Recognition of a stress-response A/B barrel protein by a nanobody

The target is a stress-response A/B barrel domain-containing protein from Alphaproteobacteria, possibly a single domain of it. Its site is a largely helical surface that mixes hydrophobic and charged side chains. All structures and binding effects described here are computed, not measured.

Target sequence: MINHIVLFKFKESLSLQDIDHLFTQIRKLSEFFPGIQNFSWGPNNSSYGLNRGFEYALFLQFDSEETRKQYGAHPLNEEISEKIVRPALENGLESSLVVDFETV

Starting nanobody: QVQLVESGGGLVQAGGSLRLSCAASGSISDYLFSGWYRQAPGKQRELVAAIARDSGRKYADSVKGRFTLSRDNAKNTVYLQMNSLKPEDTAVYYCNVSDKYDYWGQGTQVTVSS

Numbering is sequential along each chain, not by an antibody scheme. Substitutions are always in the binder, and each candidate is compared with its parent, the best design so far.

The first candidate has valine in place of Leu32 in CDR1, which packs against target Glu79, and leucine in place of Arg53 in CDR2, which forms a salt bridge with that glutamate. The prediction is strongly affinity-reducing, and the parent stays. No reliable complex emerges. Losing the charge pair may contribute, but the substitutions cannot be separated.

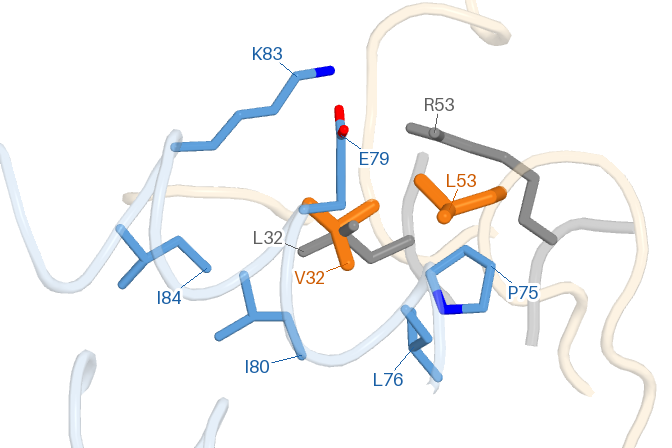
Valine for Leu32 and leucine for Arg53 near target Leu76, Glu79 and Ile80, with old side chains gray, new ones orange and target residues blue. Dashes in these pictures mark polar contacts in a single prediction; the description keeps to bonds found in a majority of the models.

The next has only isoleucine in place of Leu32, the neighbor of target Glu79. It plausibly binds about the same in the model and is not retained. Isoleucine lies against target Leu76 and Ile80 instead, apparently an even trade, while binder Ser55 gains a hydrogen bond to target His74.

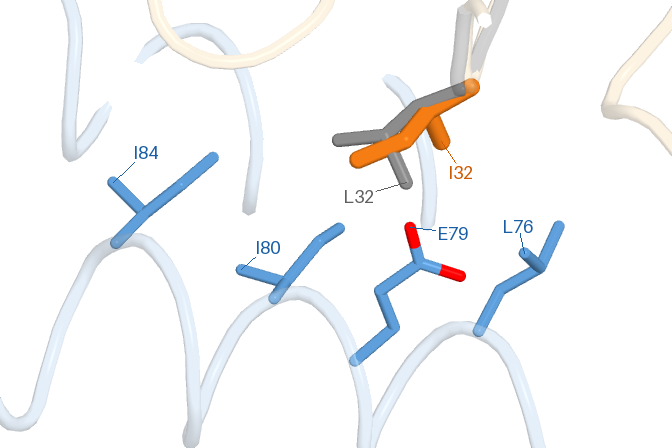
Isoleucine for Leu32, with target Leu76, Glu79, Ile80 and Ile84.

Arginine in place of Gly56, which grazes target Phe32, comes with two CDR3 substitutions: lysine in place of Ser98, hydrogen-bonded to target Gln25 and Lys28, and tyrosine in place of Asp99, whose backbone bonds to target His21. With these made, predicted binding is worse, and the parent stays. The pose is uncertain, though a lysine beside target Lys28 could suffer charge repulsion.

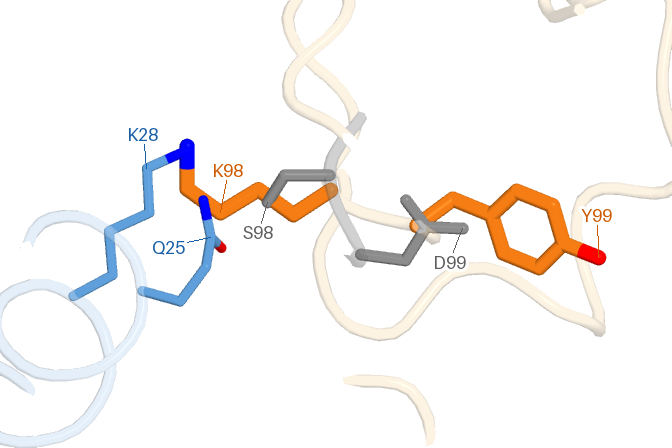
Lysine for Ser98 and tyrosine for Asp99, laid onto the parent's pose beside target Gln25 and Lys28.

Tyrosine in place of Ser55, which has no steady contact, accompanies glycine in place of Asp99, the backbone partner of target His21. This candidate is expected to bind far more tightly and becomes the parent. The tyrosine covers target His74, Pro75 and Leu76, and glycine preserves the backbone bond. Newly buried surface and a freer loop could both contribute.

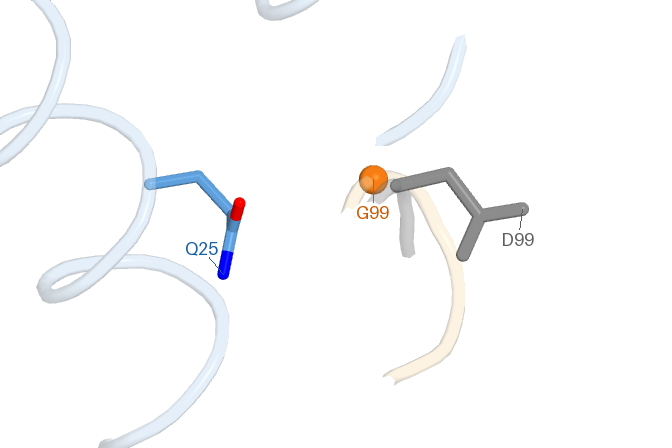
Glycine for Asp99, with target Gln25.

Next come phenylalanine in place of Ala52, which rests on target Phe32, threonine in place of Gly99, backbone-bonded to target His21, and asparagine in place of Asp102, which packs on that histidine. Together they sharply reduce predicted binding and are dropped. No convincing pose is found; enlarging either small residue may crowd the interface.

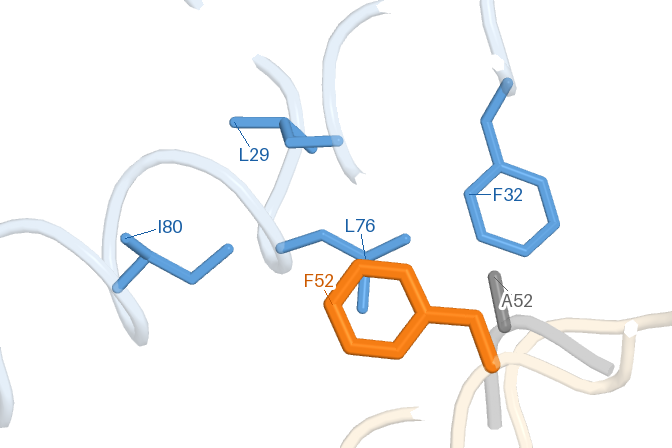
Phenylalanine for Ala52, with target Leu29, Phe32, Leu76 and Ile80.

Another candidate has serine in place of Arg53, which touches target Leu76 and pairs with Glu79; glutamine in place of Arg57, which skims target Phe32; and aspartate in place of Ser98, bonded to target Gln25 and Lys28. The computed effect is affinity-reducing, so the parent stays. Asp98 hydrogen-bonds to target His21 and Gln25 and forms a salt bridge with Lys28. However, Ser53 holds nothing steadily and Gly99 loses its backbone bond, losses that may outweigh the gains.

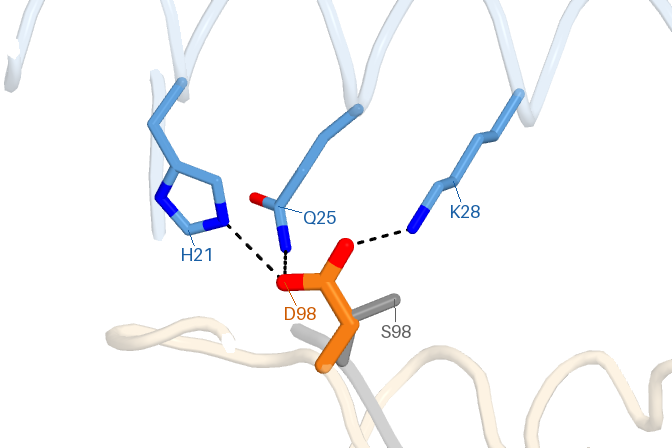
Aspartate for Ser98, with target His21, Gln25 and Lys28.

Phenylalanine in place of Tyr101 alters a residue that only brushes target His21. Modelled binding is about the same, and tyrosine stays. The contact remains marginal, suggesting that the hydroxyl contributes little.

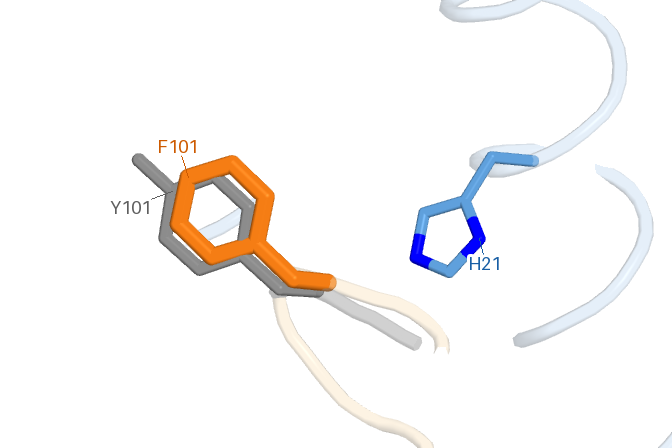
Phenylalanine for Tyr101, with target His21.

Tyrosine in place of Leu32, now against target Glu79 and Ile80, joins aspartate in place of Ser98, bonded to target Gln25 and Lys28, and isoleucine in place of Lys100, backbone-bonded to target His21. Given all three, the binder is predicted to bind better, and this candidate becomes the parent. Tyr32 spreads over target Gln25, Leu76, Glu79, Ile80 and Ile84. Asp98 again bonds to target His21 and Gln25 and pairs with Lys28, and the Gly99 backbone reaches Gln25, while Ile100 makes only glancing contact. Broader packing and charge complementarity are both plausible causes.

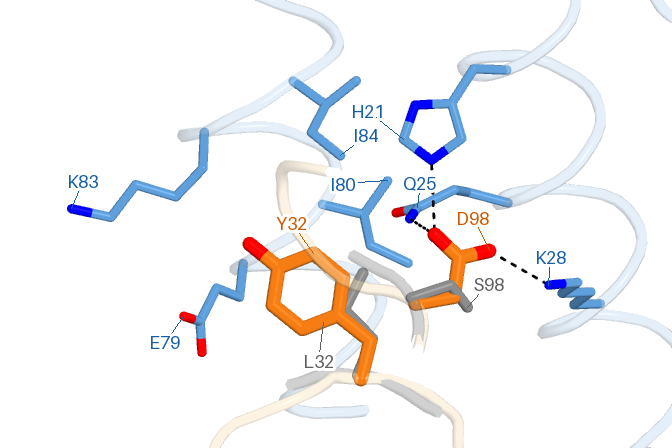
Tyrosine for Leu32 and aspartate for Ser98, with target His21, Gln25, Lys28, Glu79, Ile80 and Ile84.

Serine in place of Ile51 changes a CDR2 residue that scarcely meets target Phe32. The candidate is expected to bind more tightly and is carried forward. Serine is just as peripheral, but binder Lys58 gains a salt bridge to target Glu31, so the benefit may come indirectly through the loop's position.

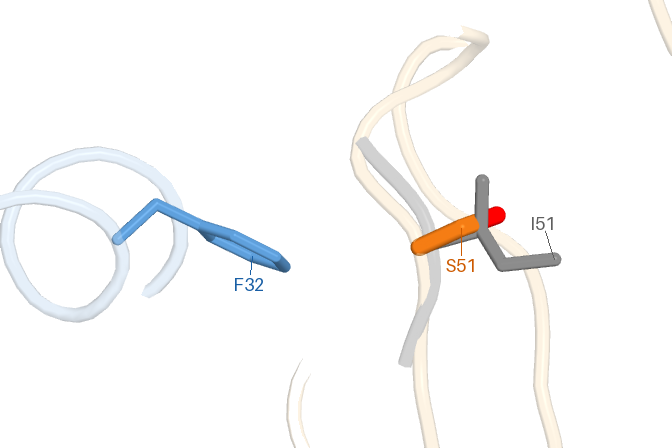
Serine for Ile51, with target Phe32.

Serine in place of Ala52, which sits on target Phe32, is combined with proline in place of Arg57, which grazes it. The pair greatly weakens predicted binding and is discarded. Ser52 still meets the ring and Pro57 has no steady contact, but binder Tyr55 leaves target Pro75 and Leu76. Proline's constrained backbone or the added hydroxyl may reshape CDR2.

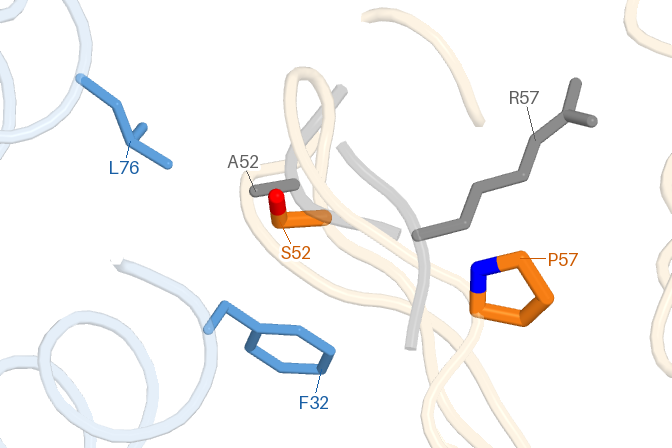
Serine for Ala52 and proline for Arg57, with target Phe32 and Leu76.

Leucine in place of Phe33, which packs on target Gln25, Lys28, Leu29, Phe32 and Ile80, comes with lysine in place of Ser51, at the fringe of target Phe32. The prediction is strongly affinity-reducing, and the parent stays. Leucine reaches only target Lys28 and Phe32, and binder Lys58 loses its salt bridge, although Asp102 gains one with target Lys28. An underfilled hydrophobic patch is a likely cost, but Lys51 may share responsibility.

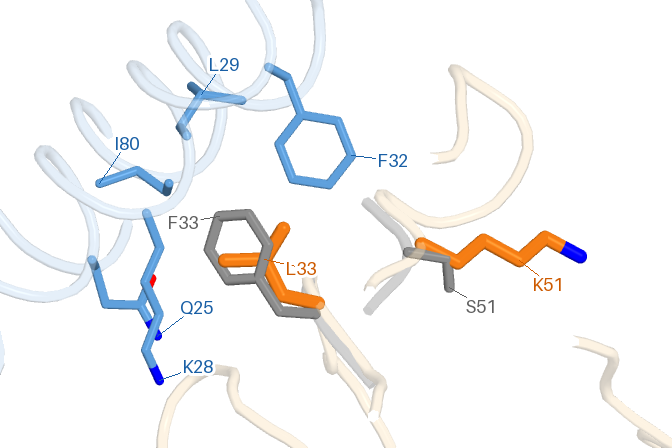
Leucine for Phe33 and lysine for Ser51, with target Gln25, Lys28, Leu29, Phe32 and Ile80.

Serine in place of Asp102 removes a charge that lies lightly against target His21. Binding is plausibly unchanged in the model, and aspartate stays. Serine is equally marginal, and nearby hydrogen bonds rearrange, with losses and gains that seem to cancel.

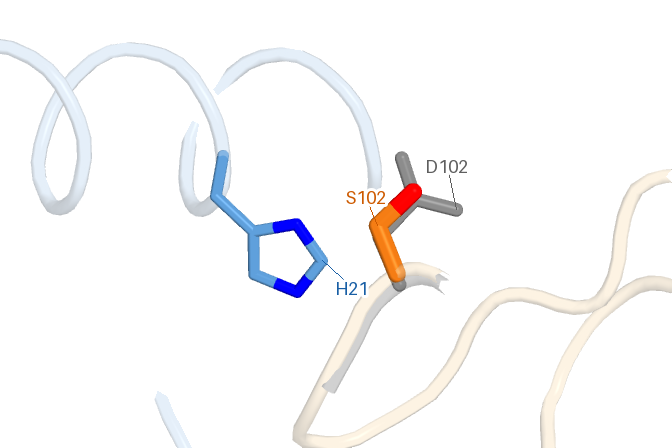
Serine for Asp102, with target His21.

Alanine in place of Gly99 adds a methyl group where the backbone bonds to target His21 and Gln25. With it, the binder is predicted to bind worse, so glycine stays. The bond to His21 is lost, suggesting that this turn needs glycine's compactness or conformational freedom.

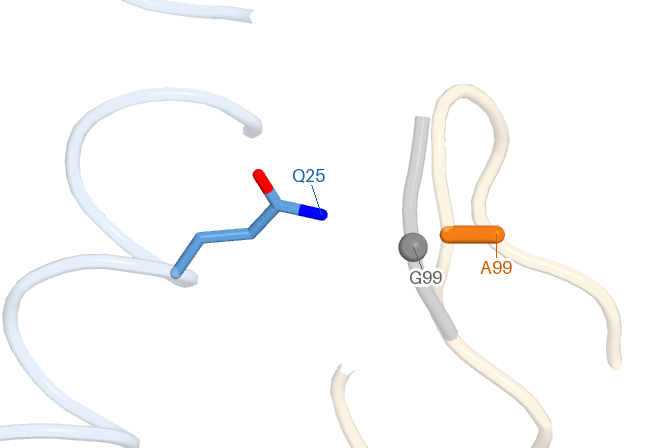
Alanine for Gly99, with target Gln25.

Leucine in place of that same Gly99 is paired with asparagine in place of Asp102, at the edge of target His21. This candidate is expected to bind far less tightly and is dropped. Leu99 keeps only the bond to target Gln25, although the Ile100 backbone picks up His21. Since position 102 tolerates serine, leucine is the likelier cause.

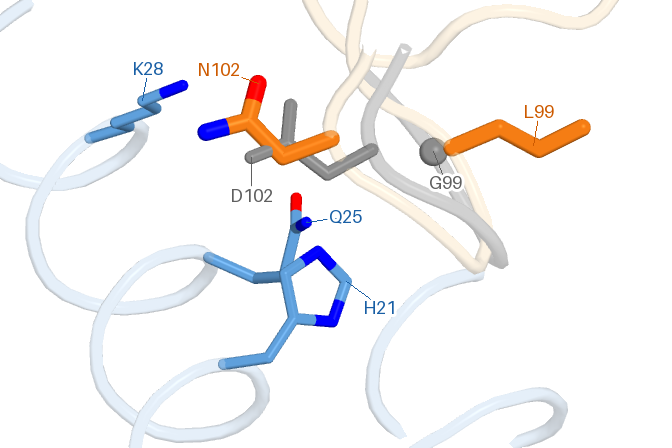
Leucine for Gly99 and asparagine for Asp102, with target His21, Gln25 and Lys28.

Asparagine in place of Asp98 neutralizes the group that bonds to target His21 and Gln25 and pairs with Lys28. It sharply reduces predicted binding, and the parent stays. The amide keeps the Gln25 bond but loses His21 and merely rests against Lys28. Because the two side chains are so similar in shape, the charge is probably what matters.

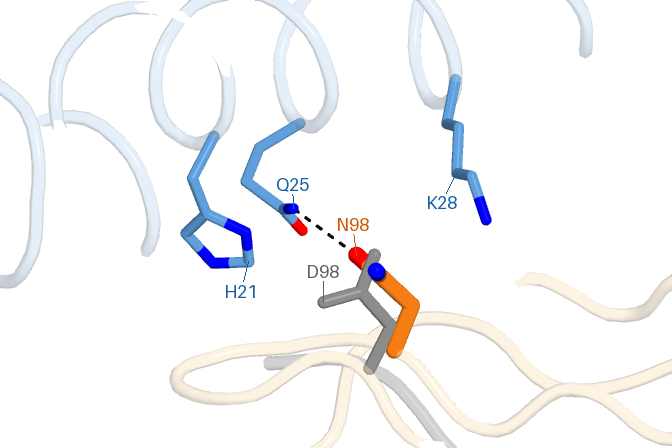
Asparagine for Asp98, with target His21, Gln25 and Lys28.

Asparagine in place of Ala52, on target Phe32, accompanies glutamine in place of Asp98 and methionine in place of Gly99, both bonded to target His21 and Gln25. The computed effect is strongly affinity-reducing, and none is retained. No dependable pose results. Losing the charge opposite target Lys28 and losing the glycine each echo earlier setbacks.

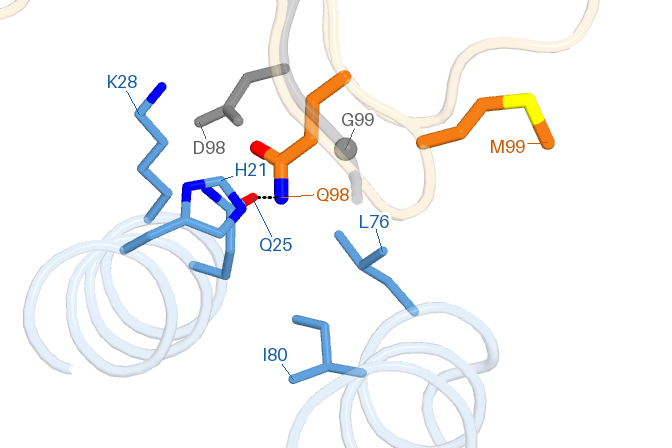
Glutamine for Asp98 and methionine for Gly99, with target His21, Gln25 and Lys28.

Serine in place of Arg53, the partner of target Glu79, comes with glutamate in place of Asp98, the partner of target Lys28, and lysine in place of Gly99, bonded to target His21 and Gln25. Modelled binding is far worse, and the parent stays. Without a credible pose, and with the arginine and glycine both gone, glutamate's own suitability remains unknown.

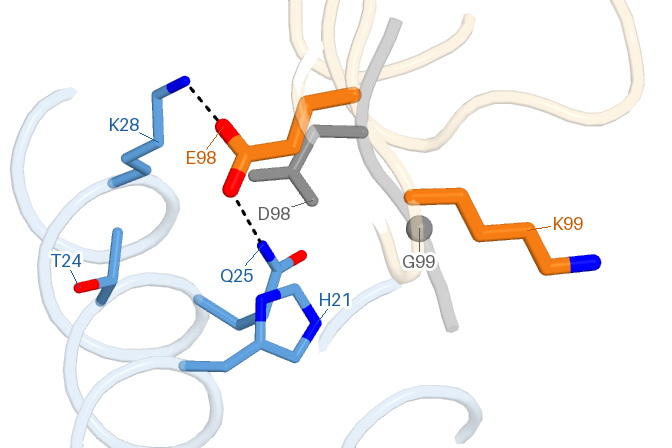
Glutamate for Asp98 and lysine for Gly99, with target His21, Thr24, Gln25 and Lys28.

The best design carries Tyr32, Ser51, Tyr55, Asp98, Gly99 and Ile100. It is predicted to bind far better than the starting nanobody, with a confidently modelled interface.

Final nanobody: QVQLVESGGGLVQAGGSLRLSCAASGSISDYYFSGWYRQAPGKQRELVAASARDYGRKYADSVKGRFTLSRDNAKNTVYLQMNSLKPEDTAVYYCNVDGIYDYWGQGTQVTVSS

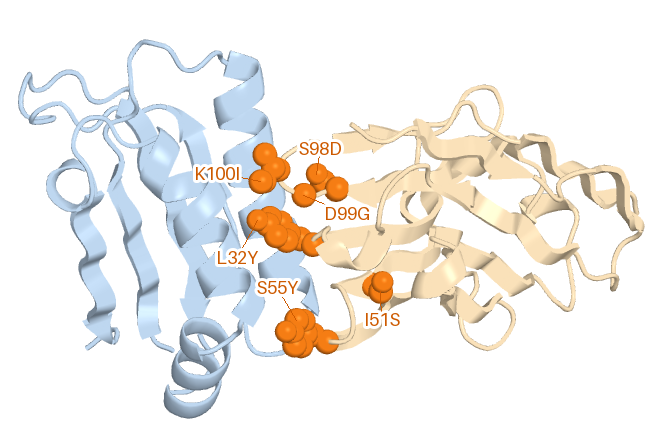
The final complex, with the target pale blue, the binder pale orange and side chains that differ from the start as orange spheres.

The predictions favor aromatic cover for this target's hydrophobic surface: Phe33 over target Leu29, Phe32 and Ile80, Tyr32 over Leu76, Ile80 and Ile84, and Tyr55 over His74, Pro75 and Leu76. Around these they favor complementary charges, with Asp98 facing target Lys28, Arg53 facing Glu79 and Lys58 facing Glu31, while binder Asn96 also hydrogen-bonds to target Lys28. Small residues suit positions 51, 52 and 99, and positions 101 and 102 tolerate the modest changes tried.

The clearest things to avoid, on these predictions, are neutralizing Asp98 and adding a side chain at Gly99. Replacing Phe33, Ala52 or Arg53, or placing proline at 57, also looks unfavorable, though that evidence comes only from combined substitutions.